Substitutions in a minibinder against a BolA family protein

The target is a BolA family transcriptional regulator from unclassified Pelagibacteraceae, possibly a single domain of it. Its binding site consists of a strand and the helical surface beside it.

Target sequence: MINCMNLEKIKNLLINISQFEIIKIIDNSSSHASHKGVQGLLNNLTHVEIHVKNPNNLNRLDIHRQIYNNLNSEIELGLHSIEIKILKN

The starting minibinder, 92 residues long: LEVLLIREGGRLRLIIIVDGDDDVINWFNFRKLPSSDGYILSGPVSKTFSKEKLRDELRRTLDENGFRYDVSVTDKDDDRLYIDVRATPKNQ

Predicted complex (target, then binder):
Amino acid sequence: MINCMNLEKIKNLLINISQFEIIKIIDNSSSHASHKGVQGLLNNLTHVEIHVKNPNNLNRLDIHRQIYNNLNSEIELGLHSIEIKILKN
Amino acid sequence: LEVLLIREGGRLRLIIIVDGDDDVINWFNFRKLPSSDGYILSGPVSKTFSKEKLRDELRRTLDENGFRYDVSVTDKDDDRLYIDVRATPKNQ
Repeated sequence: MINCMNLEKIKNLLINISQFEIIKIIDNSSSHASHKGVQGLLNNLTHVEIHVKNPNNLNRLDIHRQIYNNLNSEIELGLHSIEIKILKN
Repeated sequence: LEVLLIREGGRLRLIIIVDGDDDVINWFNFRKLPSSDGYILSGPVSKTFSKEKLRDELRRTLDENGFRYDVSVTDKDDDRLYIDVRATPKNQ
């Protein structure tokens, strides 16, 4: 499976964010690709879940906008569901 | 629970903000239906509110932003609800 490549791609796109902490990135894209056999290096990232910590107390929509802006290239390629969980511990 | 619609450059986006033990933000991009004025989306949302509250808030937000709607909220699993949303502009 190519989930490792999708996770590394997302990590690299978010690496310049310094105002909040990225704790975990999960690729929740559908399993549709596994029924079609080998996908190779396909960019079928459609659904992502990101866990963050907010030590600087940024507005929640600012966190969302920073993540959205950095993932814009993937949004243009098919990413259409982003879940952001802001951890309180 | 807060639901927002954002129109930007011909795109329609839905943001669902849920307060709880952790705060959760779900962002969705609607897809435009090729044969109508309608927009559709479907996907999971973290389960921290009743299905009825999420459904009603989705309906209210769509209505206030000038859309007729079809909204369905169902259980997906222990941690998630699943939403199906169709939005059609009222201007016809």

The binder's third strand pairs with the target's backbone from His80 to Ile86, while its side chains reach the target's helical Arg60, His64 and Tyr68. All structures and binding changes here are computed predictions, not observations. Each candidate is made from, and compared with, the baseline, the best design so far. Substitutions are always in the binder.

Would changing Arg80 to Lys, in the sixth strand, improve on the baseline? No, it is predicted to be a lateral move. Lysine keeps the positive charge and the salt bridge to target Glu49, and adds one to target Glu83. Binder Leu4 and Asp23 lose some packing, which may offset that gain.

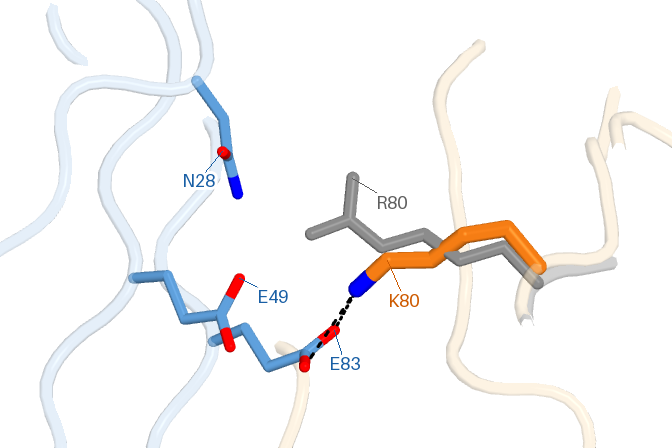
Arg80 to Lys near target Asn28, Glu49 and Glu83, with the old side chain gray, the new one orange and target residues blue. The close-ups each come from a single predicted structure, whose polar contacts are dashed; the text goes by what most predictions agree on, which may be fewer bonds.

Could Glu2 to Asp, in the first strand, boost binding? No, predicted binding stays about level. Both acids only graze target Arg60, so shortening the side chain probably has little to disturb.

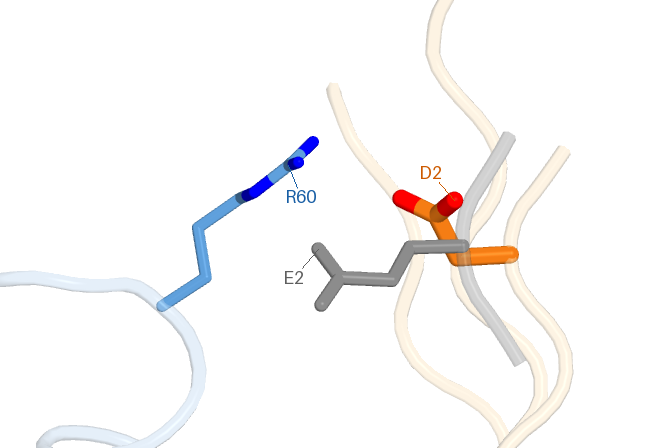
Glu2 to Asp beside target Arg60.

Does combining Asp22 to Leu, Asp23 to Thr and Ile25 to Val loosen the binder's hold? No, the modelled hold is about the same. Leu22, in the loop before the third strand, still rests on target Lys85 and Leu87 but gives up a hydrogen bond to the backbone of target Lys88. Thr23 loses the salt bridges to target Arg60 and Lys88, while binder Glu2 gains one to that arginine. Val25 keeps its contact with target Arg60 and adds His64. Backbone pairing survives, which may be why the group is tolerated.

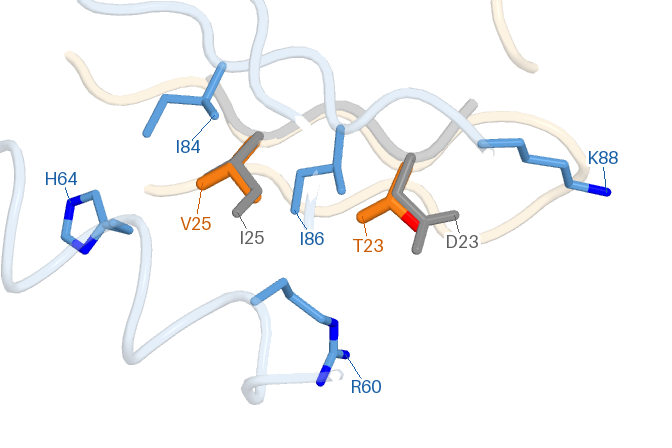
Asp23 to Thr and Ile25 to Val, with target Arg60, His64, Ile84, Ile86 and Lys88.

If we change Asp19 to Pro, Ser46 to Asn and Arg80 to Asn, do we lose affinity? Yes, predicted affinity falls. The candidate cannot be placed reliably on the target, so its contacts are unknown. It removes the charges that paired binder Asp19 with target Arg60 and binder Arg80 with target Glu49, and proline may disrupt the second strand. Ser46 only brushed target Glu83. No single substitution can be blamed.

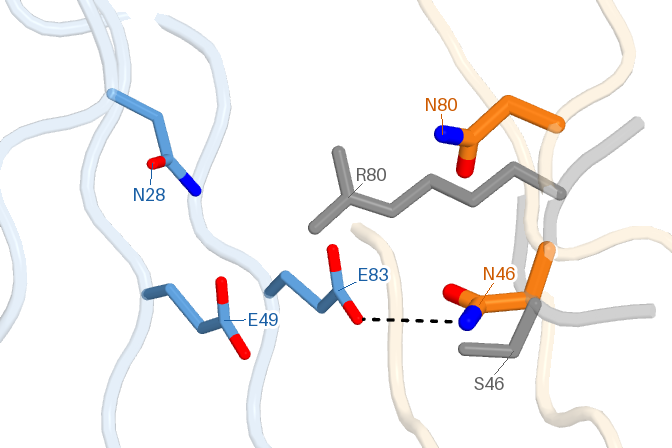
Arg80 to Asn and Ser46 to Asn, with target Asn28, Glu49 and Glu83.

True or false: Asp22 to Phe would raise affinity? False; computed affinity goes down. Phenylalanine keeps contact with target Leu87 but leaves Lys85, and binder positions 20 and 22 both lose their hydrogen bonds to target Lys88. Leucine was tolerated here in an earlier combination, so the trouble may be the bulky, rigid ring.

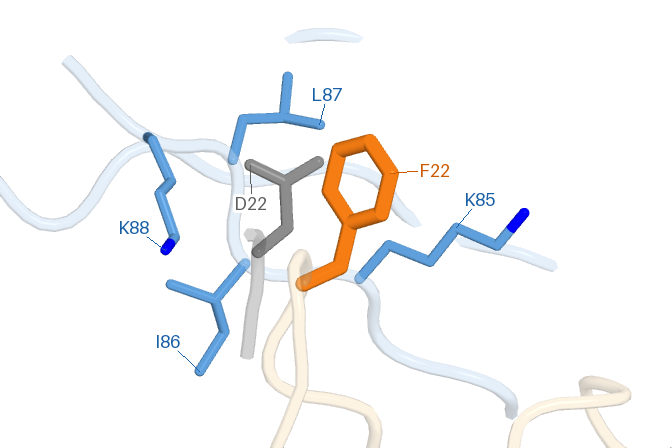
Asp22 to Phe, with target Lys85, Ile86, Leu87 and Lys88.

Would Asn26 to Val, in the third strand, give a better binder? No, the prediction is essentially unchanged. Valine lies against target Glu83 but cannot hydrogen-bond to it as asparagine did. Valine's preference for strands, or a new hydrogen bond from binder Asn29 to target Tyr68, may compensate.

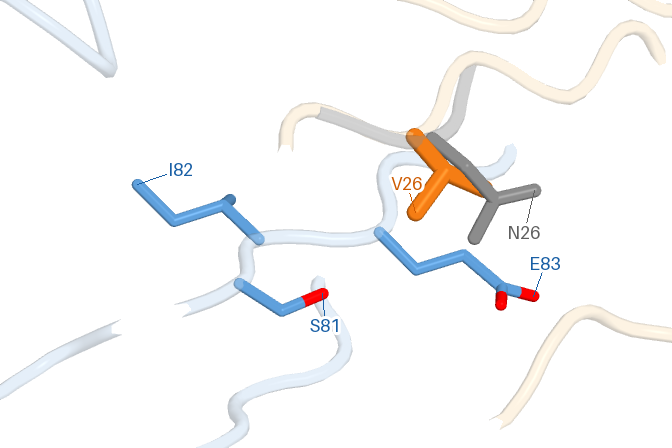
Asn26 to Val, with target Ser81, Ile82 and Glu83.

Could Asn29 to Leu, further along that strand, strengthen binding? Yes, predicted binding improves, and this candidate becomes the baseline. Both residues pair with the backbone of target His80 and lean against that residue, so the contacts do not explain the gain. A nonpolar side chain plausibly suits this spot near target Ile75 better than an amide does.

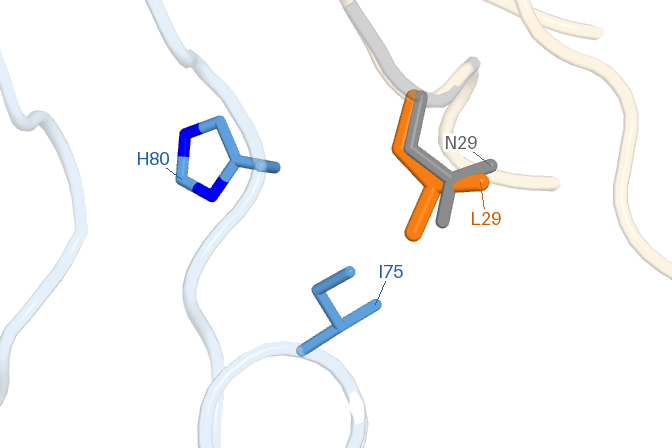
Asn29 to Leu, with target Ile75 and His80.

Do Asp22 to Glu, Phe28 to Ala and Leu29 to Ala together weaken the hold? Yes, the modelled hold is reduced. Glu22 only skims the target from Lys85 to Lys88, and binder Gly20 and Asp23 lose their links to target Lys88. Ala28 gives up the ring's packing against target Ser81, while Ala29 keeps its contacts with target His80. The smaller side chains may cover too little surface, but the individual effects cannot be separated.

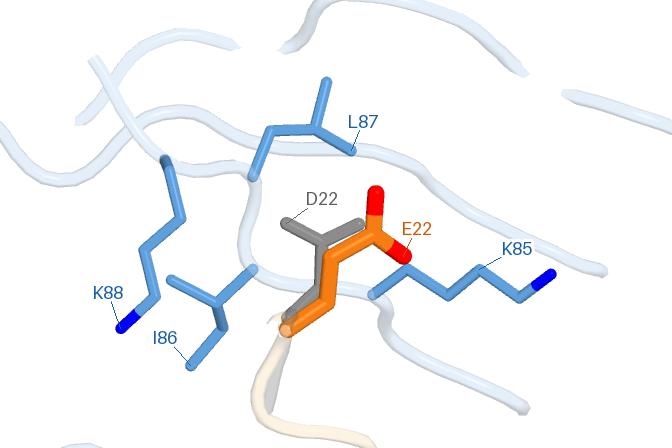
Asp22 to Glu, with target Lys85, Ile86, Leu87 and Lys88.

If we change Leu29 to Thr, does affinity suffer? Yes, it is predicted to fall. Threonine keeps the backbone bond to target His80 but no longer packs against it, and binder Trp27 loses contact with target His80 and Ser81. A new salt bridge from binder Glu2 to target Arg60 does not rescue it. Position 29 seems to prefer a longer, nonpolar side chain.

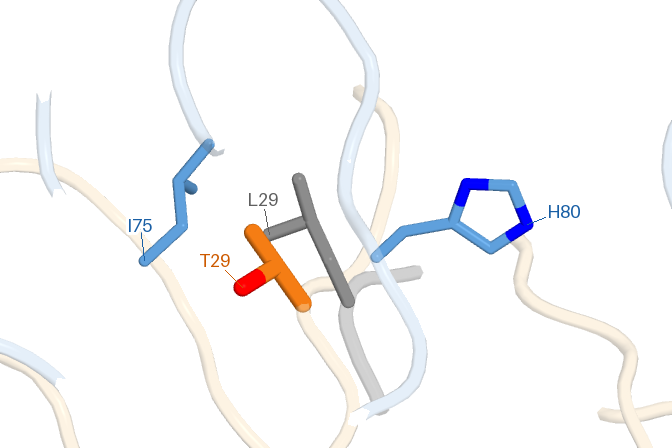
Leu29 to Thr, with target Ile75 and His80.

True or false: Leu4 to Asp, in the first strand, would boost affinity? False; predicted affinity drops. In this comparison both residues only graze target Leu61, so contacts offer little explanation. A charge may be unwelcome beside that leucine, and aspartate is generally a poor strand former.

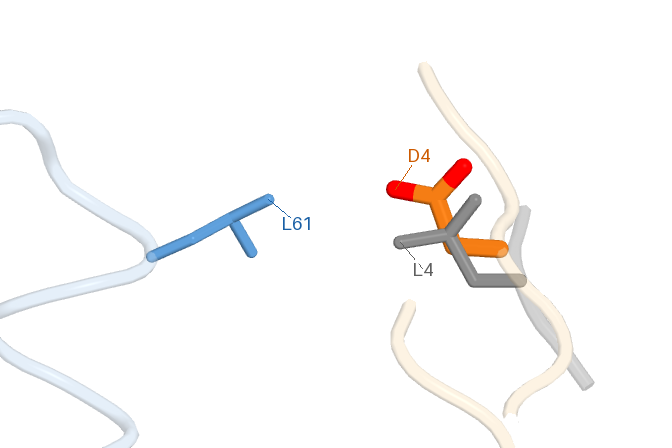
Leu4 to Asp beside target Leu61.

Would Ile25 to Phe improve on the baseline? No, it is a predicted setback. The ring keeps isoleucine's contacts with target Arg60 and His64 and also reaches target Leu61 and Ile86, with the backbone still paired to target Ile84. However, binder Ile17 loses touch with target Leu61. The ring may crowd a space better suited to isoleucine or valine.

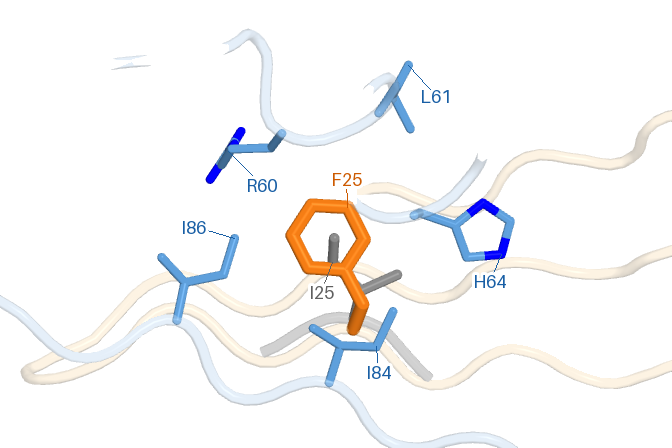
Ile25 to Phe, with target Arg60, Leu61, His64, Ile84 and Ile86.

Could Asp22 to Phe boost binding now that Leu29 is in place? No, computed binding weakens. This time the ring keeps target Lys85 but loses Leu87, along with the hydrogen bond to target Lys88. In neither background does it hold both of aspartate's packing partners, which suggests a poor fit.

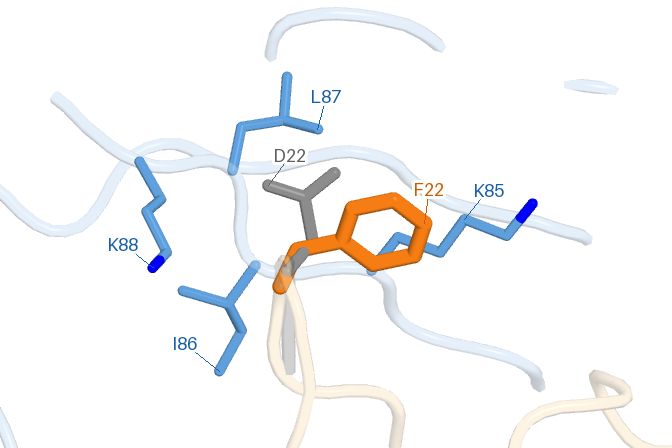
Asp22 to Phe in the Leu29 background, with target Lys85, Ile86, Leu87 and Lys88.

Does combining Asp21 to Pro, Asp22 to Glu and Asp23 to Val reduce the hold? No, the predicted hold becomes firmer, and all three enter the baseline. Pro21, like the aspartate before it, only brushes target Lys88. Glu22 stays against target Lys85 and Leu87, and Val23 keeps its backbone pairing and packing with target Ile86. The salt bridges from position 23 and the hydrogen bonds to target Lys88 disappear. Meanwhile binder Glu2 pairs with target Arg60, binder Arg13 bonds to target His64, and binder Ile25 settles against target Ile84. Proline may stiffen the loop and valine may steady the strand, but the credit belongs to the group.

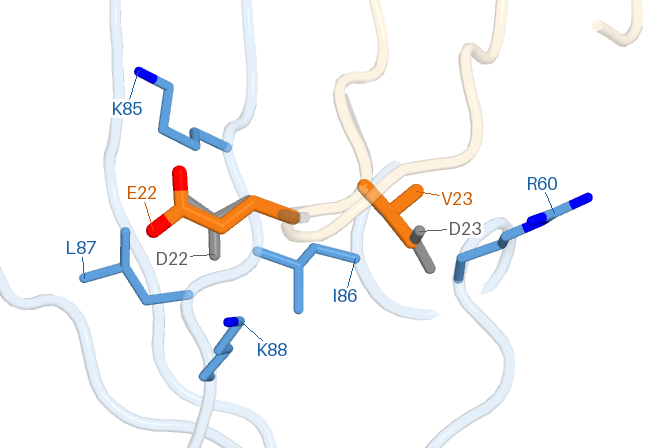
Asp23 to Val and Asp22 to Glu, with target Arg60, Lys85, Ile86, Leu87 and Lys88.

If we change Trp27 to Arg, in the third strand, do we lose affinity? Yes, predicted affinity falls sharply. Tryptophan touches target His64, Tyr68, Ile75, His80, Ser81 and Ile82. Arginine keeps the backbone pairing but packs only against target His64 and Tyr68, and binder Arg11 loses its hydrogen bonds to target Tyr68 and Asn72. The likely cost is placing a charge in the largely nonpolar groove between helix and strand.

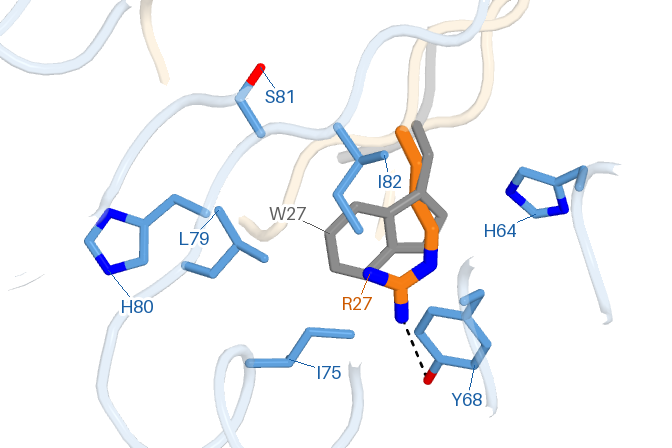
Trp27 to Arg, with target His64, Tyr68, Ile75, Leu79, His80, Ser81 and Ile82.

True or false: Trp27 to Ile would raise affinity? True, predicted affinity goes up, and this becomes the baseline. Isoleucine also reaches less of the target than tryptophan, but it sits against target His64, Tyr68 and Ile82 and keeps the backbone pairing. Binder Glu8 gains a salt bridge to target Arg65, and binder Arg13 bonds to target Tyr68, though it also nears the like charge of target Arg65. The salt bridge from binder Arg80 to target Glu49 is lost. A compact nonpolar fit seems to matter more than reach.

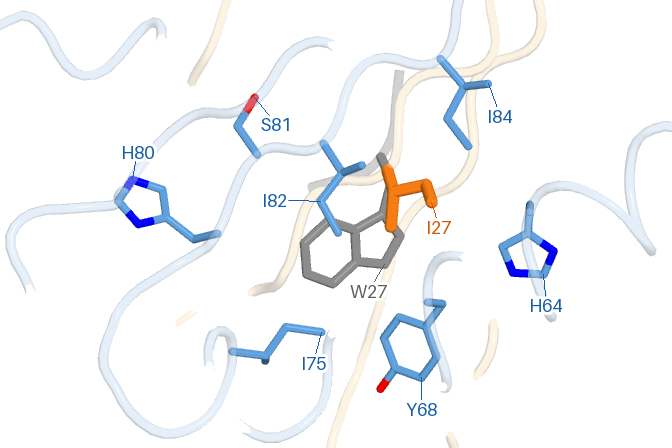
Trp27 to Ile, with target His64, Tyr68, Ile75, His80, Ser81, Ile82 and Ile84.

Would Leu4 to Met improve on the baseline? No, it is a lateral change in the prediction, so leucine stays. Both side chains rest against target Leu61 here, and their similar size and nonpolar character probably make them interchangeable.

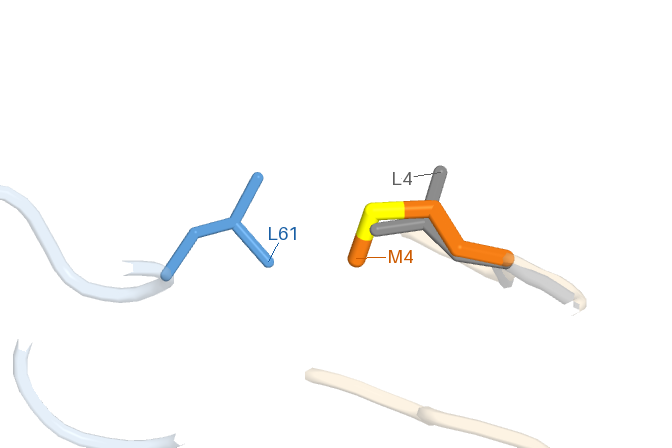
Leu4 to Met beside target Leu61.

The best design overall carries Asp21 to Pro, Asp22 to Glu, Asp23 to Val, Trp27 to Ile and Asn29 to Leu. It is predicted to bind far better than the start, and its interface is modelled with confidence.

Final sequence: LEVLLIREGGRLRLIIIVDGPEVVINIFLFRKLPSSDGYILSGPVSKTFSKEKLRDELRRTLDENGFRYDVSVTDKDDDRLYIDVRATPKNQ

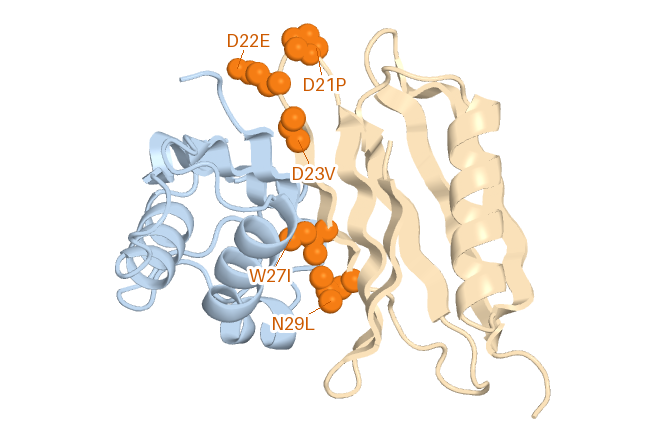
The final complex, with the target pale blue, the binder pale orange and side chains that differ from the start as orange spheres.

The predictions favor a binder strand that pairs with target His80, Ile82, Ile84 and Ile86 and offers aliphatic side chains along the way. Binder position 25 suits isoleucine against target Arg60, Ile63 and Ile84. Position 27 favors isoleucine against target His64, Tyr68 and Ile82, and position 29 favors leucine, which in the final model meets target Tyr68, Ile75 and His80. Pro21, Glu22 and Val23 are favored as a set, and leucine or methionine serves at position 4.

Around this core, the final model has binder Glu2, Asp19 and Glu8 facing the target's arginines, and binder Arg11 and Arg13 bonding to target Tyr68, although most of these are never tested by substitution. The predictions disfavor phenylalanine at binder positions 22 and 25, aspartate at 4, short or polar side chains at 29 and, most strongly, arginine at 27.